# A nanobody against a Sphingomonas DUF6894 protein

A binder at this site had to satisfy two kinds of chemistry at once. The target, a DUF6894 family protein from an unclassified Sphingomonas, offered leucine, methionine, isoleucine and alanine side chains that favor burial, interspersed with arginines and acids that need water or a polar partner. The site also combined helical surfaces with a strand whose backbone could accept and donate hydrogen bonds.

Target sequence, possibly one domain of the protein: MPNYVFRVRTPDNVSHRVQRDELPDLDAAMARAQRFARTLVRNPARRGNREIGGTVDVEIADRAIARLLLSEVAHQIS

Starting nanobody: EVQLVESGGGVVQPGGSLRLSCVASRINIINHLMAWYRQTPGNQRDWLATIDIQGSTNYADSVKGRFTVSRDNAKNTVYLQMNSLRPEDTALYYCRDALFDYWGQGTLVTVSS

Modelled complex:
């Protein structure tokens, strides 16, 4: 199973949080990223910055393949 | 809400070419993993091609060398260039935003002599 990296970045790109998961495919990785992003949108303190900004990047083999904007997620669930 | 609208389908002879378009709204595709699928009656949707935010592409073996996925971020549009079309390429073609798991309505491609 591929290793995916989920990089949570603040809008100023100063703070990063990284989580690694072995997941069966891209669909699973995208679903995981959505869950991280929704949690961060609901809980401003967990973002490390109280602004609704920043990203969750999905990475494989040290490259970002998708970038989930927290602002987009906030609009999706509001 | 996110909307994906495919277009460019039609009837073409074997050996012909078509270019499909997928216009996205309410998302900026520059940050999204975008993909093309197709479906024939009574079958599951088959993955064809993926383009990531770095512009790297991947293809199913059945279309490699004949189909090319690309995008124009300024137009928020993903393309599928289909060359050397065969009767077995006849299908309903879907654009997908894999990040949000959203699908377009599909555009029909018919390859017949």
């Amino acid at each position: 199973m591929p290793n995916y990296v989920f990089r949570v970045r603040t809008p100023d790109n100063v703070s990063h949080r990284v989580q690694r998961d072995e997941l069966p495919d891209l669909d699973a990785a995208m679903a995981r990223a959505q869950r991280f992003a929704r949690t961060l949108v609901r809980n401003p303190a967990r973002r490390g910055n109280r602004e609704i900004g920043g990203t969750v990047d999905v990475e494989i083999a040290d490259r970002a393949i998708a970038r989930l904007l927290l602002s987009e997620v906030a609009h999706q669930i509001s | 809400e996110v909307q994906l609208v495919e277009s460019g389908g039609g009837v073409v002879q074997p050996g012909g070419s078509l270019r499909l378009s997928c216009v996205a709204s309410r998302i900026n595709i520059i940050n999204h993993l975008m993909a093309w699928y197709r479906q024939t009656p009574g079958n599951q949707r088959d993955w064809l091609a993926t383009i990531d935010i770095q512009g790297s592409t991947n293809y199913a073996d059945s279309v490699k060398g004949r189909f090319t996925v690309s995008r124009d971020n300024a137009k928020n549009t993903v393309y599928l260039q289909m060359n050397s079309l065969r009767p077995e390429d006849t299908a309903l073609y879907y654009c997908r935003d894999a990040l949000f798991d959203y699908w377009g309505q599909g555009t029909l491609v018919t390859v017949s002599s």

All structures and changes in binding described here came from computation, with no experimental measurement. Residues are numbered sequentially along each chain, without an antibody numbering scheme. A script chose the swaps, all in the nanobody, and each candidate was built on and compared with the best design so far, called the reference.

In the starting model, binder N31 in CDR1 and I53 in CDR2 formed backbone hydrogen bonds with target strand residues R67 and I65, respectively. Binder D52 paired with target R63, and binder R96 with target D27. On the helices, binder L33 lay against target L26, binder N28 and H32 hydrogen bonded to target E72, and L99 and F100 of CDR3 covered a patch that included target M30, Q34, Q76 and the neighboring strand residue L68.

## The strand around R63 and the patch around Q34

The first candidate, S56D in CDR2, left predicted binding essentially unchanged. Binder S56 had only grazed target R63, whereas the aspartate formed a salt bridge with it. That arginine already had a partner in binder D52, and a second acid may have gained little more than it paid in shed water. The starting design remained the reference.

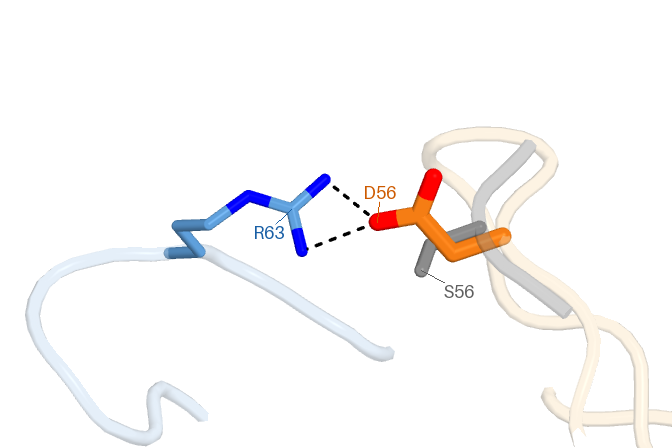
S56D beside target R63, with the old side chain in gray, the new one in orange and target residues in blue. Here and below, any dashes link polar atoms that lie close in one sampled model; the discussion ignores those that don't recur across predictions.

F100N in CDR3 also performed about as well as the reference in silico. The phenylalanine had rested against target Q34, L68 and Q76, and the asparagine replaced that packing with a hydrogen bond to Q34. Elsewhere, binder N28 and H32 both lost their hydrogen bonds to target E72. The contacts did not explain why these losses cost so little, and the swap was not kept.

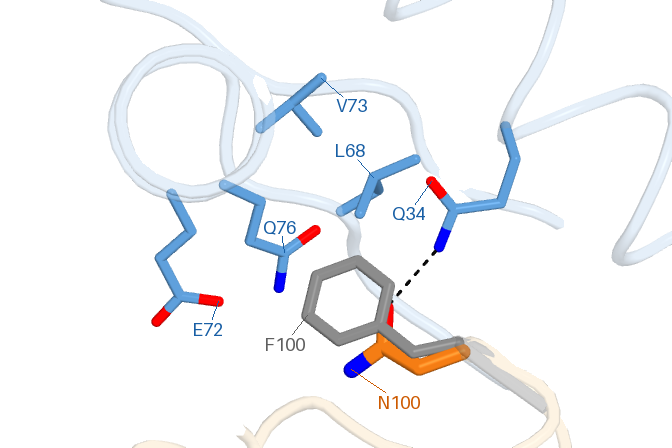
F100N with target Q34, L68, E72, V73 and Q76.

With D52E in CDR2, predicted binding improved. Like the aspartate, the glutamate formed a salt bridge with target R63 and lay against I65, so the differences appeared nearby. Binder L33 gained contact with target M30, and binder Q54 shifted its packing from target R63 to A64. The extra methylene plausibly preserved the charge pair while letting the loops settle more comfortably. This candidate became the reference.

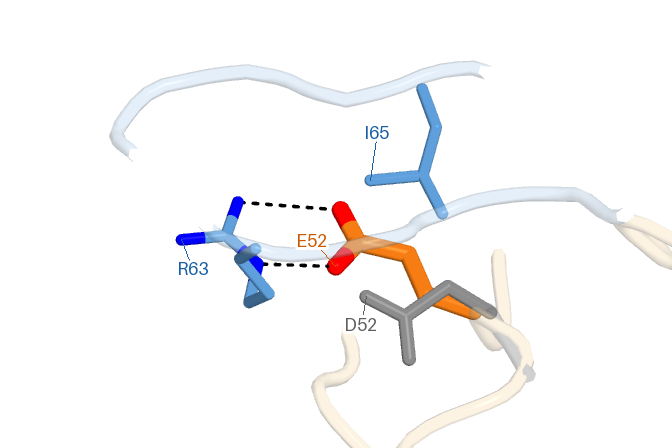
D52E next to target R63 and I65.

## Along the strand and beside L68

N31E in CDR1 was expected to hurt binding severely. The asparagine had packed against target R67 and L69 while its backbone bonded to that of R67, but the glutamate variant could not be placed reliably on the target. An acid beside an arginine might seem attractive, yet a longer, charged side chain may have fitted poorly where the two backbones came together.

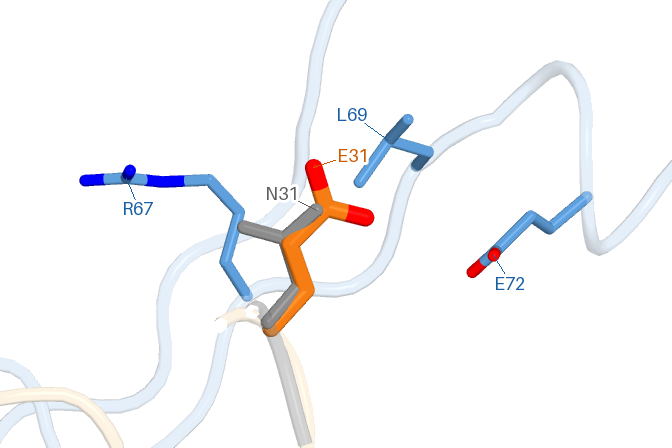
N31E laid onto the earlier design's pose, near target R67, L69 and E72.

Q54D in CDR2 underperformed by a wide margin in silico. Binder Q54 had leaned on target A64, and with aspartate the model found no convincing binding arrangement. The shorter side chain brought a charge close to the backbone right beside binder I53, which may have disturbed the pairing with the target strand. The loss of one modest contact seemed too little to account for the result.

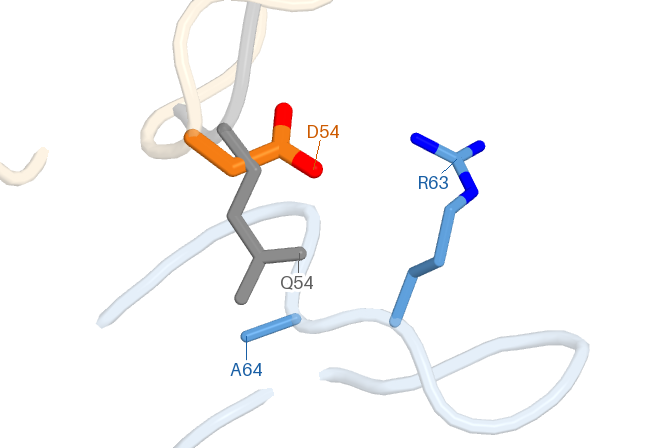
Q54D with target R63 and A64.

Predicted binding also fell sharply with F100Q in CDR3. In this reference the phenylalanine touched target Q34, L68, E72 and Q76, while the glutamine variant had no dependable docked structure. Loss of the ring could not be the whole reason, since asparagine had been tolerated here. The greater length of glutamine or the intervening D52E swap might have mattered, but the contacts did not settle the question.

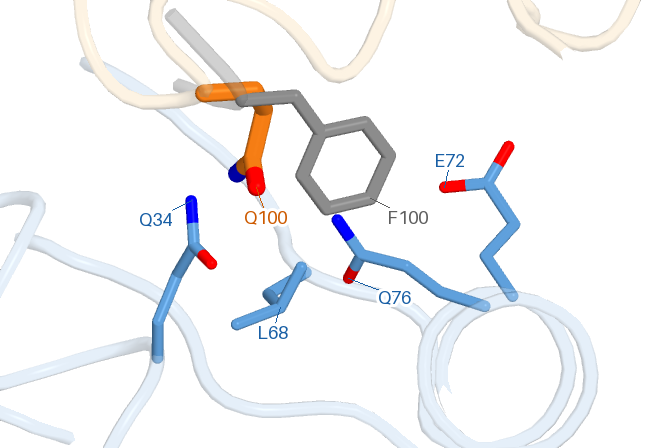
F100Q superimposed on the earlier design's pose, among target Q34, L68, E72 and Q76.

## CDR1 and CDR2 across the strand and helices

N31R reduced predicted binding. The modelled placement became uncertain, leaving no evidence that the packing of binder N31 on target R67 and L69, or its backbone bond, had survived. Repulsion from R67 was possible, but the opposite charge had also fared badly. An inference that fitted both swaps was that this position preferred a compact, neutral side chain.

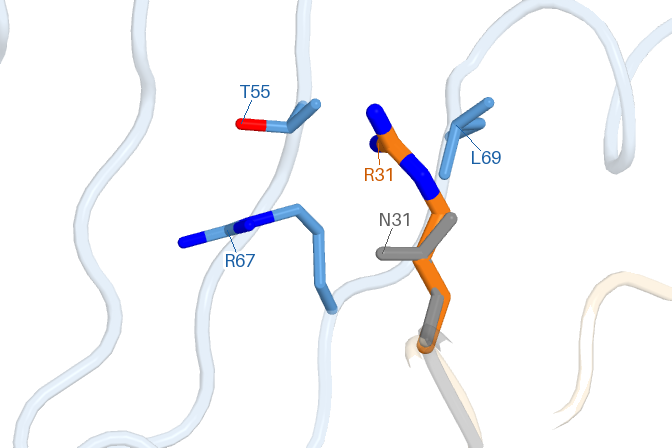
N31R laid onto the earlier design's pose, with target T55, R67 and L69.

The pair I27R+E52M, in CDR1 and CDR2, fell far behind the reference in silico. Binder I27 had only brushed target E72, whereas binder E52 had supplied the salt bridge to target R63 and packed on I65. The variant yielded no trustworthy complex. Methionine could not replace the charge pair, which made it a reasonable suspect, but neither swap was tested alone and the blame could not be divided.

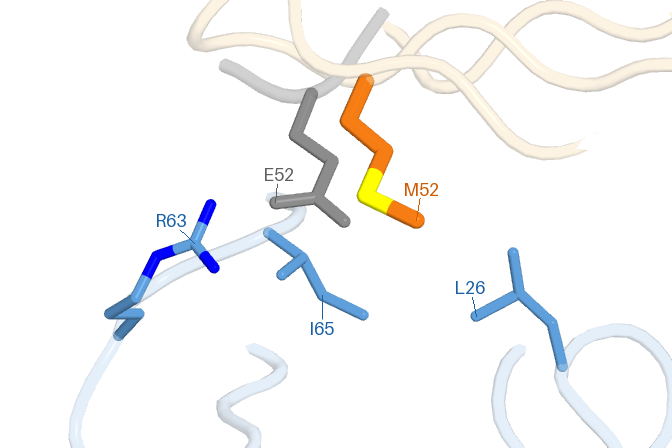
E52M, from the I27R+E52M candidate, with target L26, R63 and I65.

For L33W in CDR1, predicted binding was greatly reduced. The leucine had nestled against target L26 and M30, and with tryptophan the nanobody no longer adopted a well-defined position. Both residues are hydrophobic, so size and shape were the likelier problem. A rigid double ring probably needed more room than this part of the interface allowed.

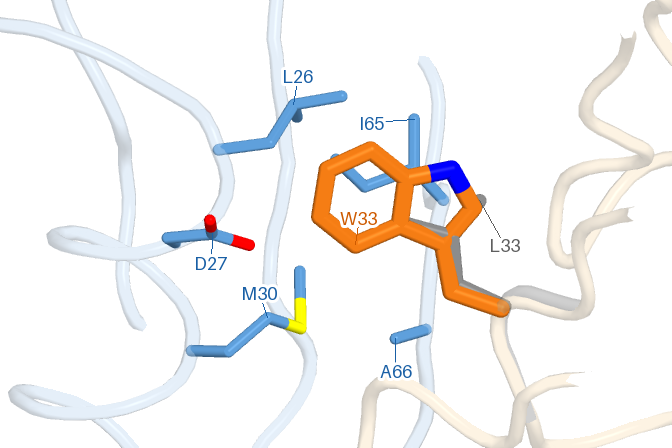
L33W overlaid on the earlier design's pose, with target L26, D27, M30, I65 and A66.

R26Q in CDR1 was expected neither to help nor to hurt appreciably. Neither the binder's arginine nor the glutamine made lasting contact with the target, consistent with a peripheral position where charge mattered little. The D52E design stayed the reference.

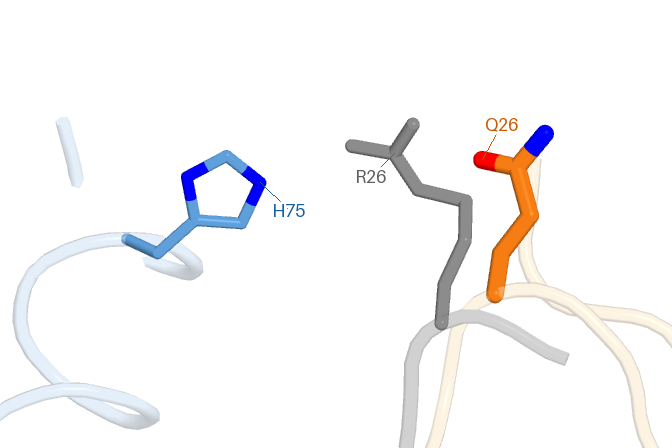
R26Q in the vicinity of target H75.

E52R in CDR2 underperformed heavily in silico. The glutamate's salt bridge to target R63 and contact with I65 gave way to a complex that could not be modelled with confidence. The swap would have set one arginine opposite another. Together with the results for aspartate, glutamate and the methionine-containing pair, this suggested that the position needed an acid.

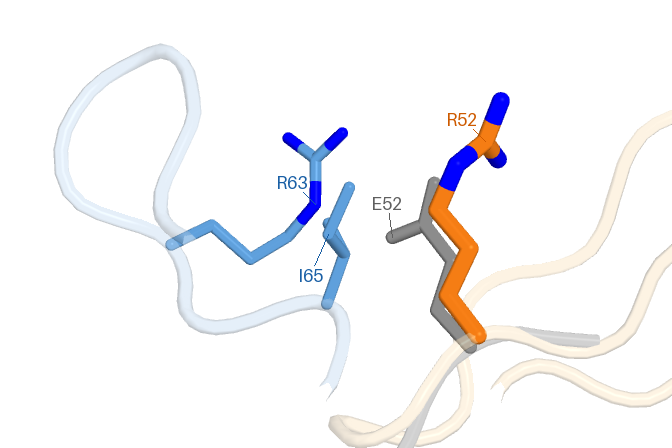
E52R laid onto the earlier design's pose, beside target R63 and I65.

Combining two CDR1 swaps, I27G+N31R, was expected to hurt a great deal. Binder I27 had made marginal contact with target E72 and binder N31 had paired with target R67, but no credible binding mode emerged for the variant. The drop exceeded that of N31R alone, suggesting that glycine added to the harm. Isoleucine may have helped hold the loop in shape, although the uncertain structures could not confirm this.

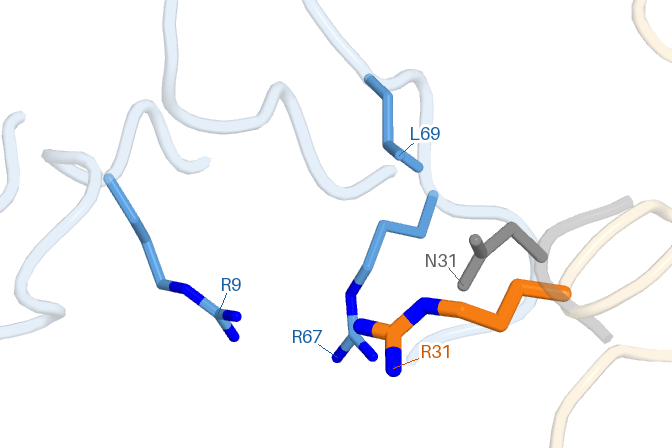
N31R, from the I27G+N31R candidate, placed on the earlier design's pose with target R9, R67 and L69.

## The helical patch at L26 and M30

A98M in CDR3 outperformed the reference by a large margin in silico. The alanine had scarcely reached target M30, while the methionine extended to pack against target L26. Its flexible, nonpolar side chain probably filled space that alanine had left open, on the same patch that binder L33 covered. The gain came despite the loss of the hydrogen bond between binder H32 and target E72. This candidate, carrying D52E+A98M, became the reference.

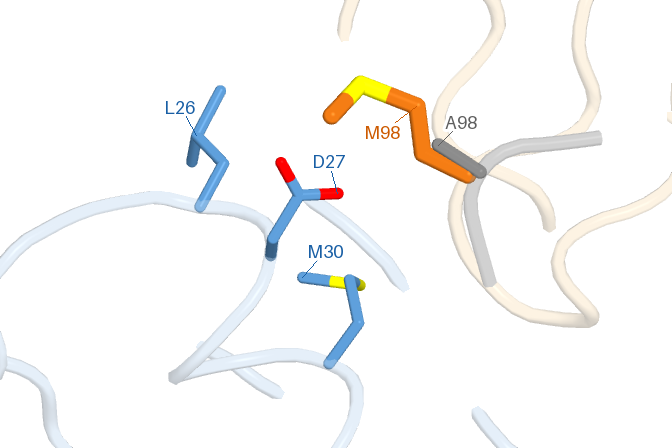
A98M with target L26, D27 and M30.

## The rim near E72 and R63

N28S+S56N, in CDR1 and CDR2, improved predicted binding. Binder N28 had no persistent contact in this reference, and the serine lightly touched target E72. At binder position 56, asparagine packed on target R63 where serine had only skimmed it. Binder H32 regained its hydrogen bond to E72, while binder Q54 lost its packing on target A64 and binder F100 lost its packing on target Q34. Small adjustments in both loops may have added up, but neither swap could be credited individually. Both were carried into the new reference.

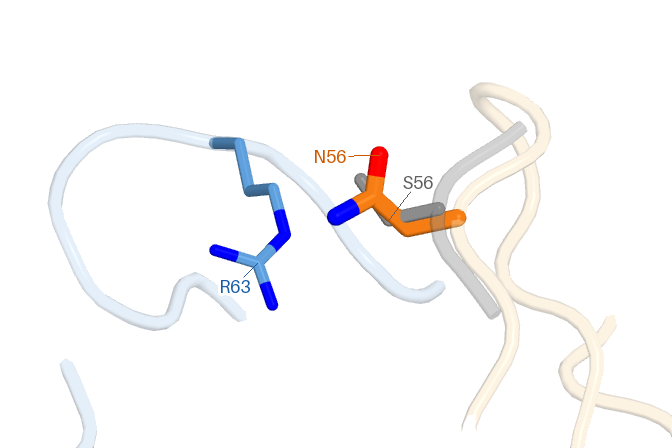
S56N, from the N28S+S56N candidate, beside target R63.

Q54E in CDR2 made no real difference to predicted binding and was not adopted. Glutamine and glutamate alike made only glancing contact with target R63 and A64. Negative charge was therefore tolerated here, in contrast to the result with aspartate. The longer side chain may have held its charge farther from the paired backbones, though the two acids were tried on different references.

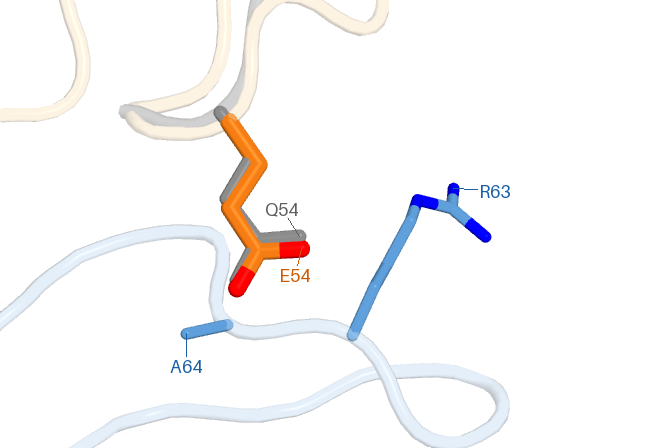
Q54E near target R63 and A64.

With N56P in CDR2, predicted binding again held level. Proline made less contact with target R63 than asparagine had, while binder Q54 recovered its packing on target A64. The two changes may have offset each other, and the result argued against any strict need for asparagine. The reference was retained.

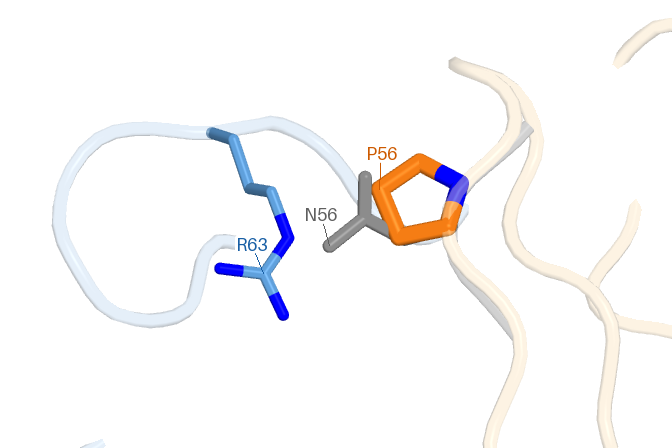
N56P alongside target R63.

## The whole interface

The best design carried N28S+D52E+S56N+A98M. It far outperformed the starting nanobody in silico, and its interface was predicted with confidence.

Final nanobody: EVQLVESGGGVVQPGGSLRLSCVASRISIINHLMAWYRQTPGNQRDWLATIEIQGNTNYADSVKGRFTVSRDNAKNTVYLQMNSLRPEDTALYYCRDMLFDYWGQGTLVTVSS

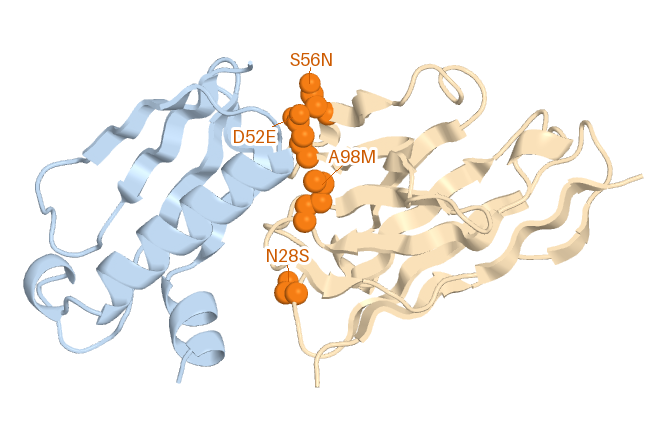
The final complex, with the target in pale blue, the binder in pale orange and the side chains that differ from the start as orange spheres.

## What this target wants from a binder

The predictions favored a binder that paired with the target strand and covered the neighboring helices with well-fitted nonpolar side chains. Along the strand, that meant backbone bonds from binder N31 to target R67 and from binder I53 to target I65, with compact, neutral asparagine at binder position 31. They also favored an acid at binder position 52 facing target R63, with glutamate ahead of aspartate.

On the helices, the models preferred leucine at binder position 33 and methionine at 98 against target L26, the methionine giving the largest predicted gain. Binder L99, on target M30, A66 and L68, and the salt bridge from binder R96 to target D27 persisted, though neither residue was varied, nor was I53. Phenylalanine at binder position 100, against target L68, E72 and Q76, remained the safest choice, with asparagine tolerated only in a test on the starting design.

The predictions argued against long, charged residues at binder position 31, arginine at 52, tryptophan at 33, aspartate at 54 and glutamine at 100. Binder I27 looked worth preserving, although it was changed only in pairs. Binder positions 26 and 56 offered the most freedom, and an additional salt bridge to target R63 brought no predicted benefit.